# Nanobody substitutions against an Hsp90 activator homologue

The surface this nanobody covers centres on a helix that mixes charged and hydrophobic side chains, beside a patch of methionine and alanines. It belongs to the Activator of Hsp90 ATPase homologue 1/2-like C-terminal domain-containing protein of Amycolatopsis taiwanensis.

Target: MSEDLTVIHIDQFYAHRPATVWRALTEPELISRWLMPVENFRLEVGHKYTMRGTPMPAAEFSGTVAAEILAIDPERLLRISWQDAAHQAPGRFTITWRLEPEGTGTRMFLEHEGFDPDLPQHLRSREIMSDGWQRIQRQLGEALATI

Starting binder: QVQLVESGGGLVQAGGSLRLSCAASGRTSGLIEMGWFRQAQGKEREFVATIFFKSGRTYYTNSVKGRFTISRDDATNTVYLQMNSLKPEDTAIYYCAAIDFEFLFLFGGFLGGAYWGQGTQVTVSS

All structures and outcomes here are computed predictions, untested by experiment. Numbering is sequential along each chain, with no antibody scheme. Each step alters the baseline, the best binder so far, and only improvements carry forward.

## Serine 55 to leucine

Does serine 55 to leucine improve, impair or maintain binding? It likely impairs it greatly. Ser55 in CDR2 hydrogen-bonds to target Glu127, which leucine's side chain cannot do. That may explain the loss, though the variant cannot be placed reliably.

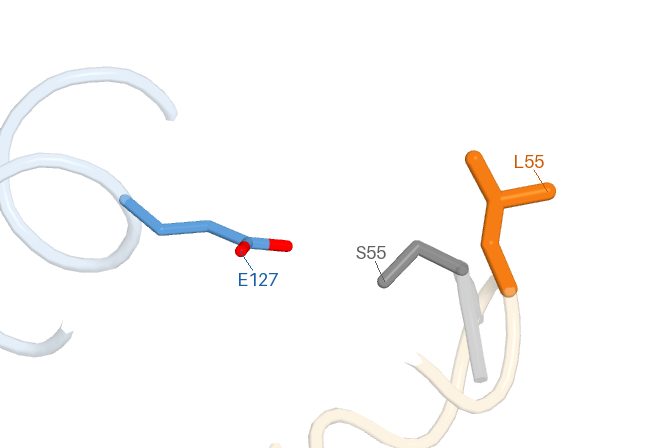
Serine 55 to leucine, overlaid on the earlier pose by target Glu127, with the old side chain gray, the new orange and the target blue. Only one of the repeated predictions is pictured each time, with dashes for its possible hydrogen bonds; the discussion ignores those that don't recur across predictions.

## Phenylalanine 52 to glycine

Does phenylalanine 52 to glycine reduce affinity? Yes, predicted affinity falls sharply. The CDR2 ring rests against target Arg124, Glu127 and Ile128. Glycine presumably leaves a hollow, and no dependable pose emerges.

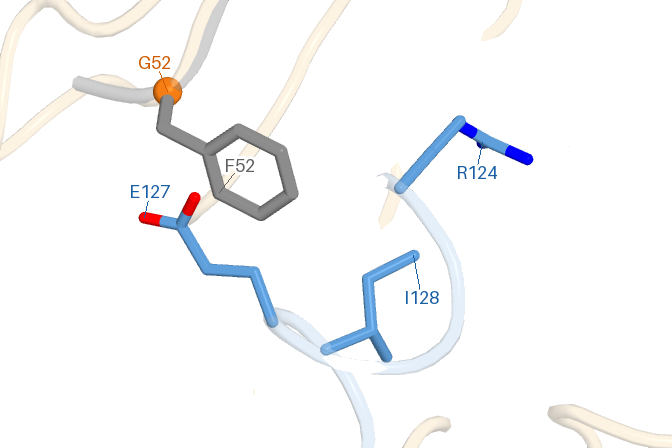
Phenylalanine 52 to glycine, overlaid near target Arg124, Glu127 and Ile128.

## Isoleucine 32 to leucine

Is this variant expected to keep, gain or lose binding? It likely gains, and becomes the baseline. In CDR1, Ile32 has no stable partner, whereas Leu32 reaches target Asp131. The pose shifts, bringing binder Phe37 and Ile99 onto target Ala58 while some other contacts lapse, so the benefit may be partly indirect.

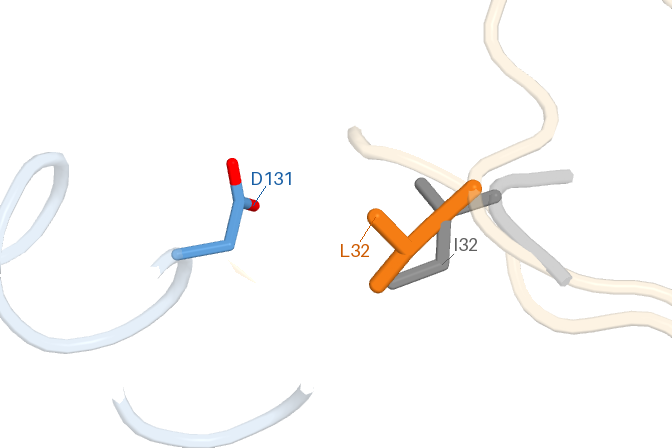
Isoleucine 32 to leucine, with target Asp131.

## Arginine 57 to asparagine, tyrosine 59 to leucine, phenylalanine 105 to valine

Do these substitutions undermine the baseline? Yes, modelled binding weakens. Binder Asn57 trades a salt bridge to target Glu127 for a hydrogen bond, and Leu59 loses tyrosine's bond to it. The pose moves, and binder Val105 meets target Arg33. Poorer pairing with Glu127 is a plausible cause, though no substitution is isolated.

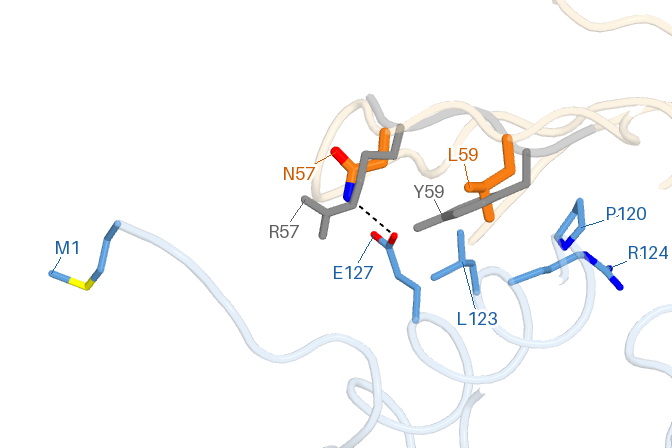
Arginine 57 to asparagine and tyrosine 59 to leucine, with target Leu123, Arg124 and Glu127.

## Leucine 104 to tyrosine

Does leucine 104 to tyrosine help, harm or preserve binding? It likely does severe harm. Leu104 in CDR3 lies against target Gly132 and Arg135, while tyrosine finds no lasting contact and the binder shifts. The larger ring may fit poorly in this version of the loop.

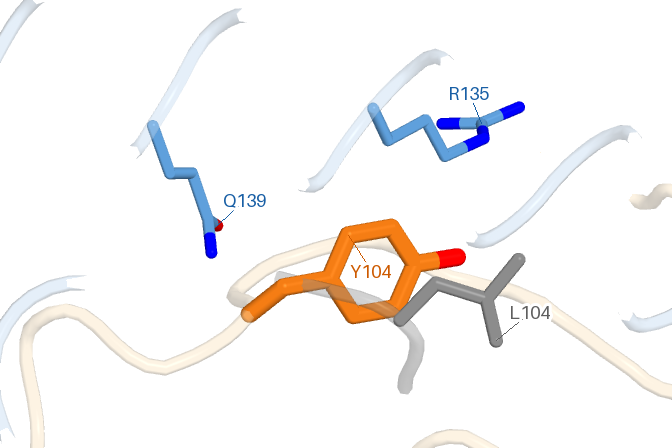
Leucine 104 to tyrosine, overlaid near target Arg135 and Gln139.

## Phenylalanine 101 to leucine, leucine 104 to tyrosine, glycine 113 to lysine

Does this combination reduce affinity? No, predicted affinity rises, and all three substitutions carry forward. Binder Leu101 keeps target Asp131 and Arg135 and adds Ile128. In the shifted pose, binder Phe103 gains target Arg135 and Gln139.

Binder Tyr104 again lacks a stable partner, and Lys113, like the glycine, only grazes target Met56. The accompanying substitutions seem to let the loop accommodate tyrosine, but neither earns sole credit.

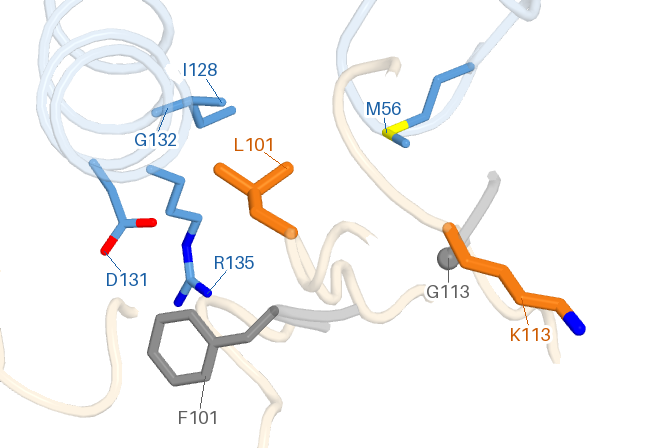
Phenylalanine 101 to leucine and glycine 113 to lysine, with target Met56, Ile128, Asp131 and Arg135.

## Alanine 114 to aspartate

Should alanine 114 to aspartate keep, gain or lose binding? A gain is predicted, and it joins the baseline. Binder Asp114 retains alanine's contact with target Met56 and adds packing and a backbone hydrogen bond at Ala58, probably anchoring this end of CDR3.

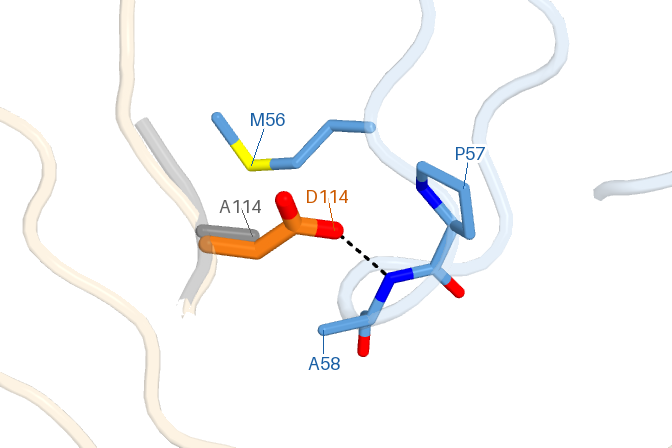
Alanine 114 to aspartate, with target Met56, Pro57 and Ala58.

## Isoleucine 99 to asparagine

Does isoleucine 99 to asparagine undermine the baseline? Yes, binding is expected to weaken. Binder Ile99 nestles against target Met56, Ala58 and Ala59, which asparagine only brushes. A polar amide seems ill suited to this nonpolar patch.

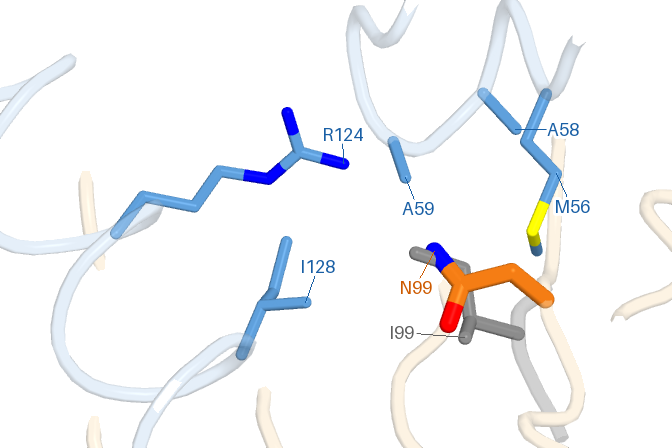
Isoleucine 99 to asparagine, with target Met56, Ala58 and Ala59.

## Phenylalanine 110 to isoleucine

Does this substitution improve, impair or maintain binding? It likely maintains it, so the baseline stands. Binder Phe110 touches target Met36 and Ile136, while isoleucine holds no consistent contact, suggesting that this packing contributes little.

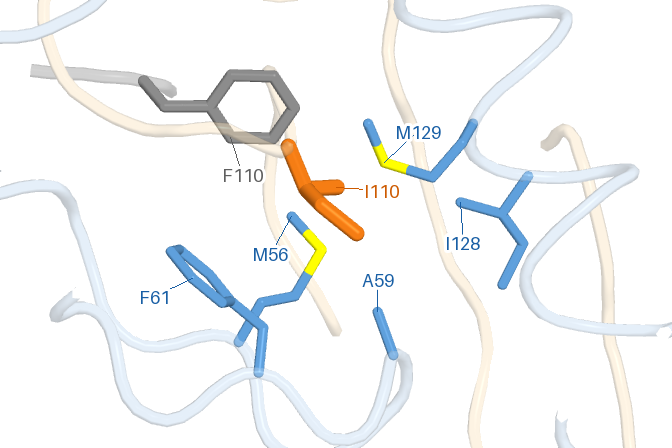
Phenylalanine 110 to isoleucine, overlaid near target Met56, Phe61 and Met129.

## Phenylalanine 52 to tryptophan

Does phenylalanine 52 to tryptophan reduce affinity? Yes, computed affinity drops steeply. The variant has no trustworthy pose, so the cause is uncertain, but the space among target Arg124, Glu127 and Ile128 may be too tight for a double ring.

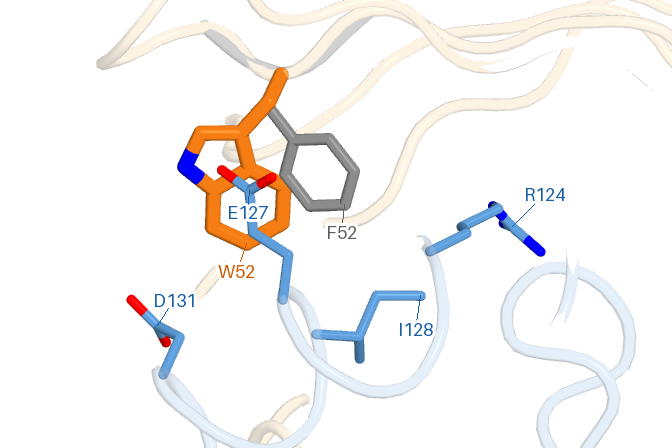
Phenylalanine 52 to tryptophan, overlaid near target Arg124, Glu127 and Ile128.

## Leucine 111 to arginine

Is this variant expected to keep, gain or lose binding? It likely keeps it. Either side chain merely skims target Thr54, probably leaving the new charge in water. Binder Phe105 leaves target Arg33 and Trp34 without evident cost.

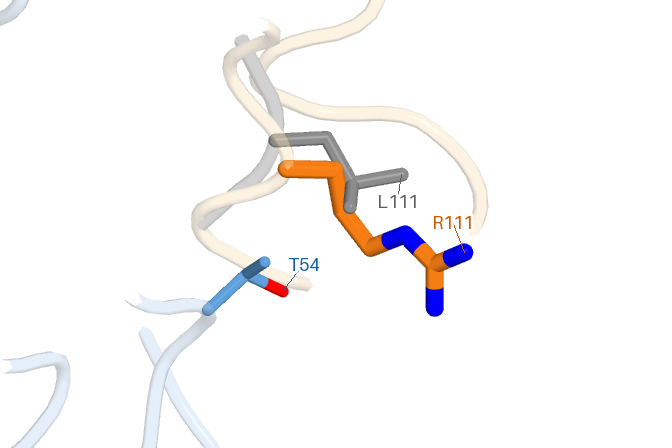
Leucine 111 to arginine, with target Thr54.

## Glutamate 33 to tyrosine, phenylalanine 103 to leucine, glycine 109 to methionine

Does this step undermine the baseline? Yes, predicted binding suffers badly. Binder Tyr33 makes new contacts but replaces the salt bridge to target Arg124 with a hydrogen bond. Binder Leu103 scarcely reaches target Arg135 and Gln139, where phenylalanine packs, and binder Met109 finds no partner. Lost charge pairing and lost packing may both contribute.

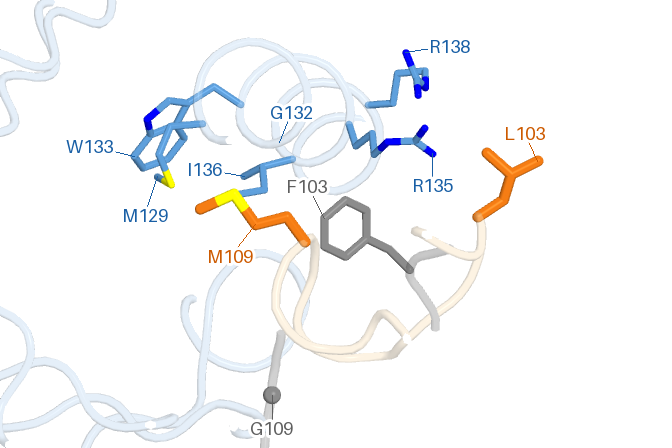
Phenylalanine 103 to leucine and glycine 109 to methionine, overlaid near target Gly132, Arg135 and Ile136.

## Phenylalanine 110 to proline

Does phenylalanine 110 to proline help, harm or preserve binding? It likely preserves it. Contacts with target Met36 and Ile136 vanish again, and even proline's constrained backbone appears tolerable here.

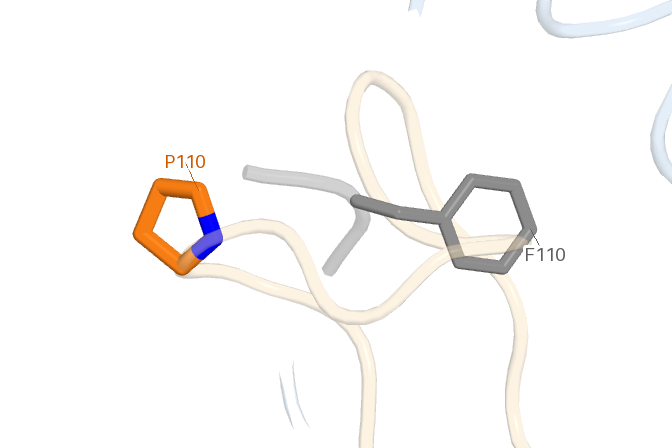
Phenylalanine 110 to proline, overlaid, with no target residue near enough to draw.

## Tyrosine 104 to phenylalanine

Does tyrosine 104 to phenylalanine reduce affinity? No, modelled affinity holds steady, and tyrosine stays. Binder Tyr104 only grazes target Gln139, whereas phenylalanine leans on Arg135. Binder Phe105 loses target Arg33, however, so the changes may offset each other or simply matter little.

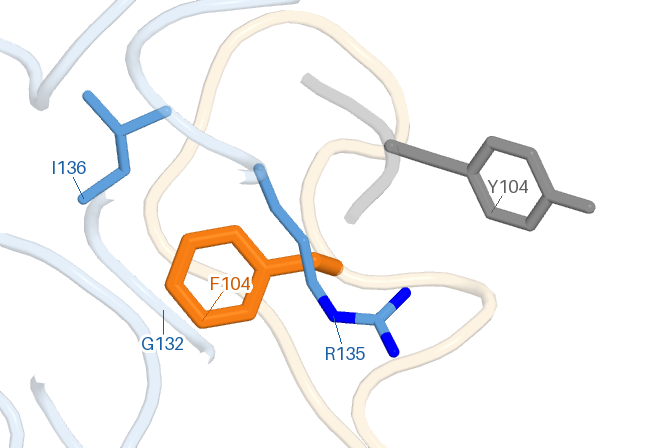
Tyrosine 104 to phenylalanine, overlaid near target Gly132, Arg135 and Ile136.

## Phenylalanine 52 to tyrosine

Should phenylalanine 52 to tyrosine keep, gain or lose binding? A loss is likely. Target Asp131 gains a hydrogen bond from binder Tyr52 and a salt bridge from Lys54, but loses binder Leu32, and the ring leaves target Arg124. The new polar bonds apparently fail to repay the lost packing.

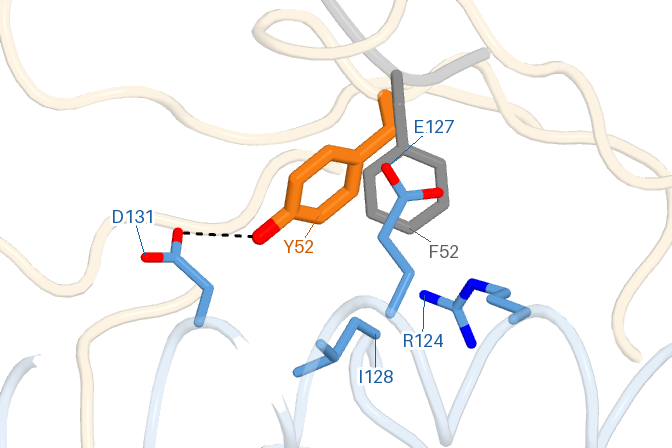
Phenylalanine 52 to tyrosine, with target Arg124, Glu127, Ile128 and Asp131.

## Phenylalanine 52 to tyrosine, isoleucine 99 to valine, aspartate 114 to serine

Do these substitutions undermine the baseline? Yes, predicted binding is far weaker. Binder Tyr52 again exchanges target Arg124 for Asp131. The binder's smaller Val99 and Ser114 both lose target Met56, although serine keeps the bond to Ala58. Uncovering the methionine may compound the tyrosine's cost.

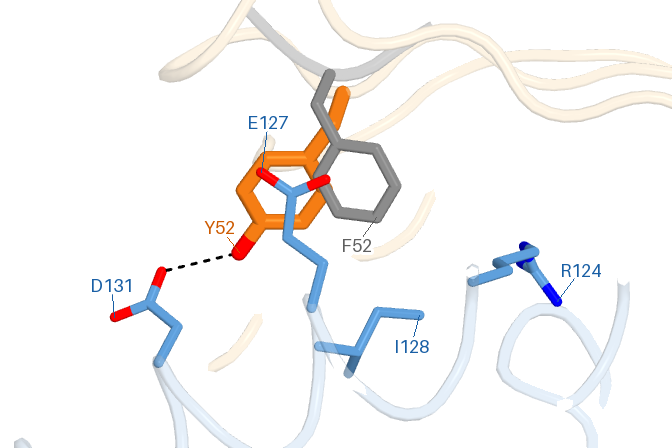
Phenylalanine 52 to tyrosine in the combined variant, with target Arg124 and Asp131.

## Threonine 50 to glutamate

Does threonine 50 to glutamate improve, impair or maintain binding? It likely impairs it. Binder Thr50 rests on target Arg124. Glutamate adds a salt bridge there, but binder Glu33 loses its own, suggesting that the two acids compete for one arginine.

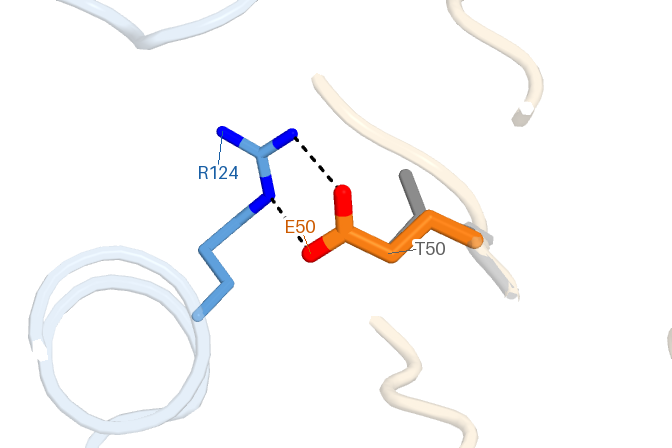
Threonine 50 to glutamate, with target Arg124.

## Threonine 50 to isoleucine, phenylalanine 103 to tyrosine, phenylalanine 110 to leucine

Does this combination reduce affinity? Yes, a large drop is predicted. Binder Ile50 still touches target Arg124, and binder Leu110 meets target Met129 and Ile136, but binder Tyr103 loses phenylalanine's hold on target Gly132, Arg135 and Gln139. Since position 110 tolerates other substitutions, suspicion falls on 103 or 50, though neither change is tested alone.

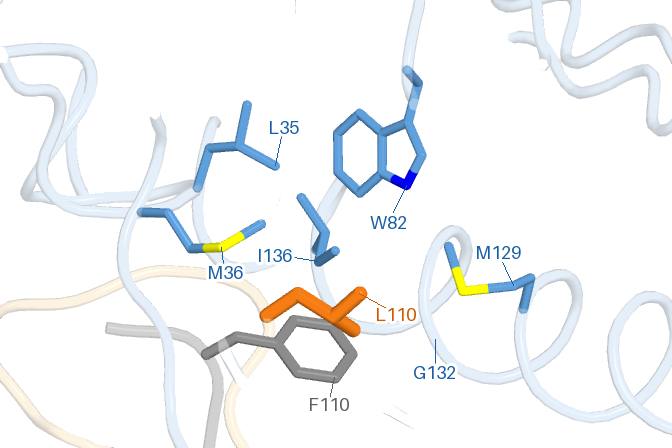
Phenylalanine 110 to leucine, with target Met36, Met129 and Ile136.

## What this target wants

The best design carries Leu32, Leu101, Tyr104, Lys113 and Asp114. It has a confidently modelled interface and is predicted to bind far better than the start.

Final binder: QVQLVESGGGLVQAGGSLRLSCAASGRTSGLLEMGWFRQAQGKEREFVATIFFKSGRTYYTNSVKGRFTISRDDATNTVYLQMNSLKPEDTAIYYCAAIDLEFYFLFGGFLGKDYWGQGTQVTVSS

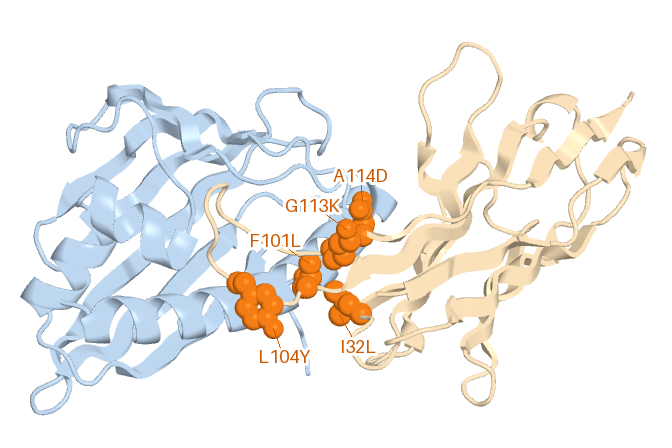
The final complex, with the target pale blue, the binder pale orange and substituted side chains as orange spheres.

The predictions favor phenylalanine at binder position 52, against the target helix, over glycine or larger aromatics. Around it, they favor Glu33 as the acid facing target Arg124, and polar Ser55, Arg57 and Tyr59 facing target Glu127. Hydrophobic Leu32, Leu101 and Phe103 cover more of the helix, although evidence for the last two comes from combined substitutions. At the target's Met56 and Ala58 patch, they favor nonpolar Ile99 and hydrogen-bonding Asp114.

Binder positions 110 and 111 appear permissive, while 104 depends on its surroundings. The predictions argue against adding a competing acid at 50, stripping target Glu127 of its partners, or buying new polar bonds at the expense of central packing.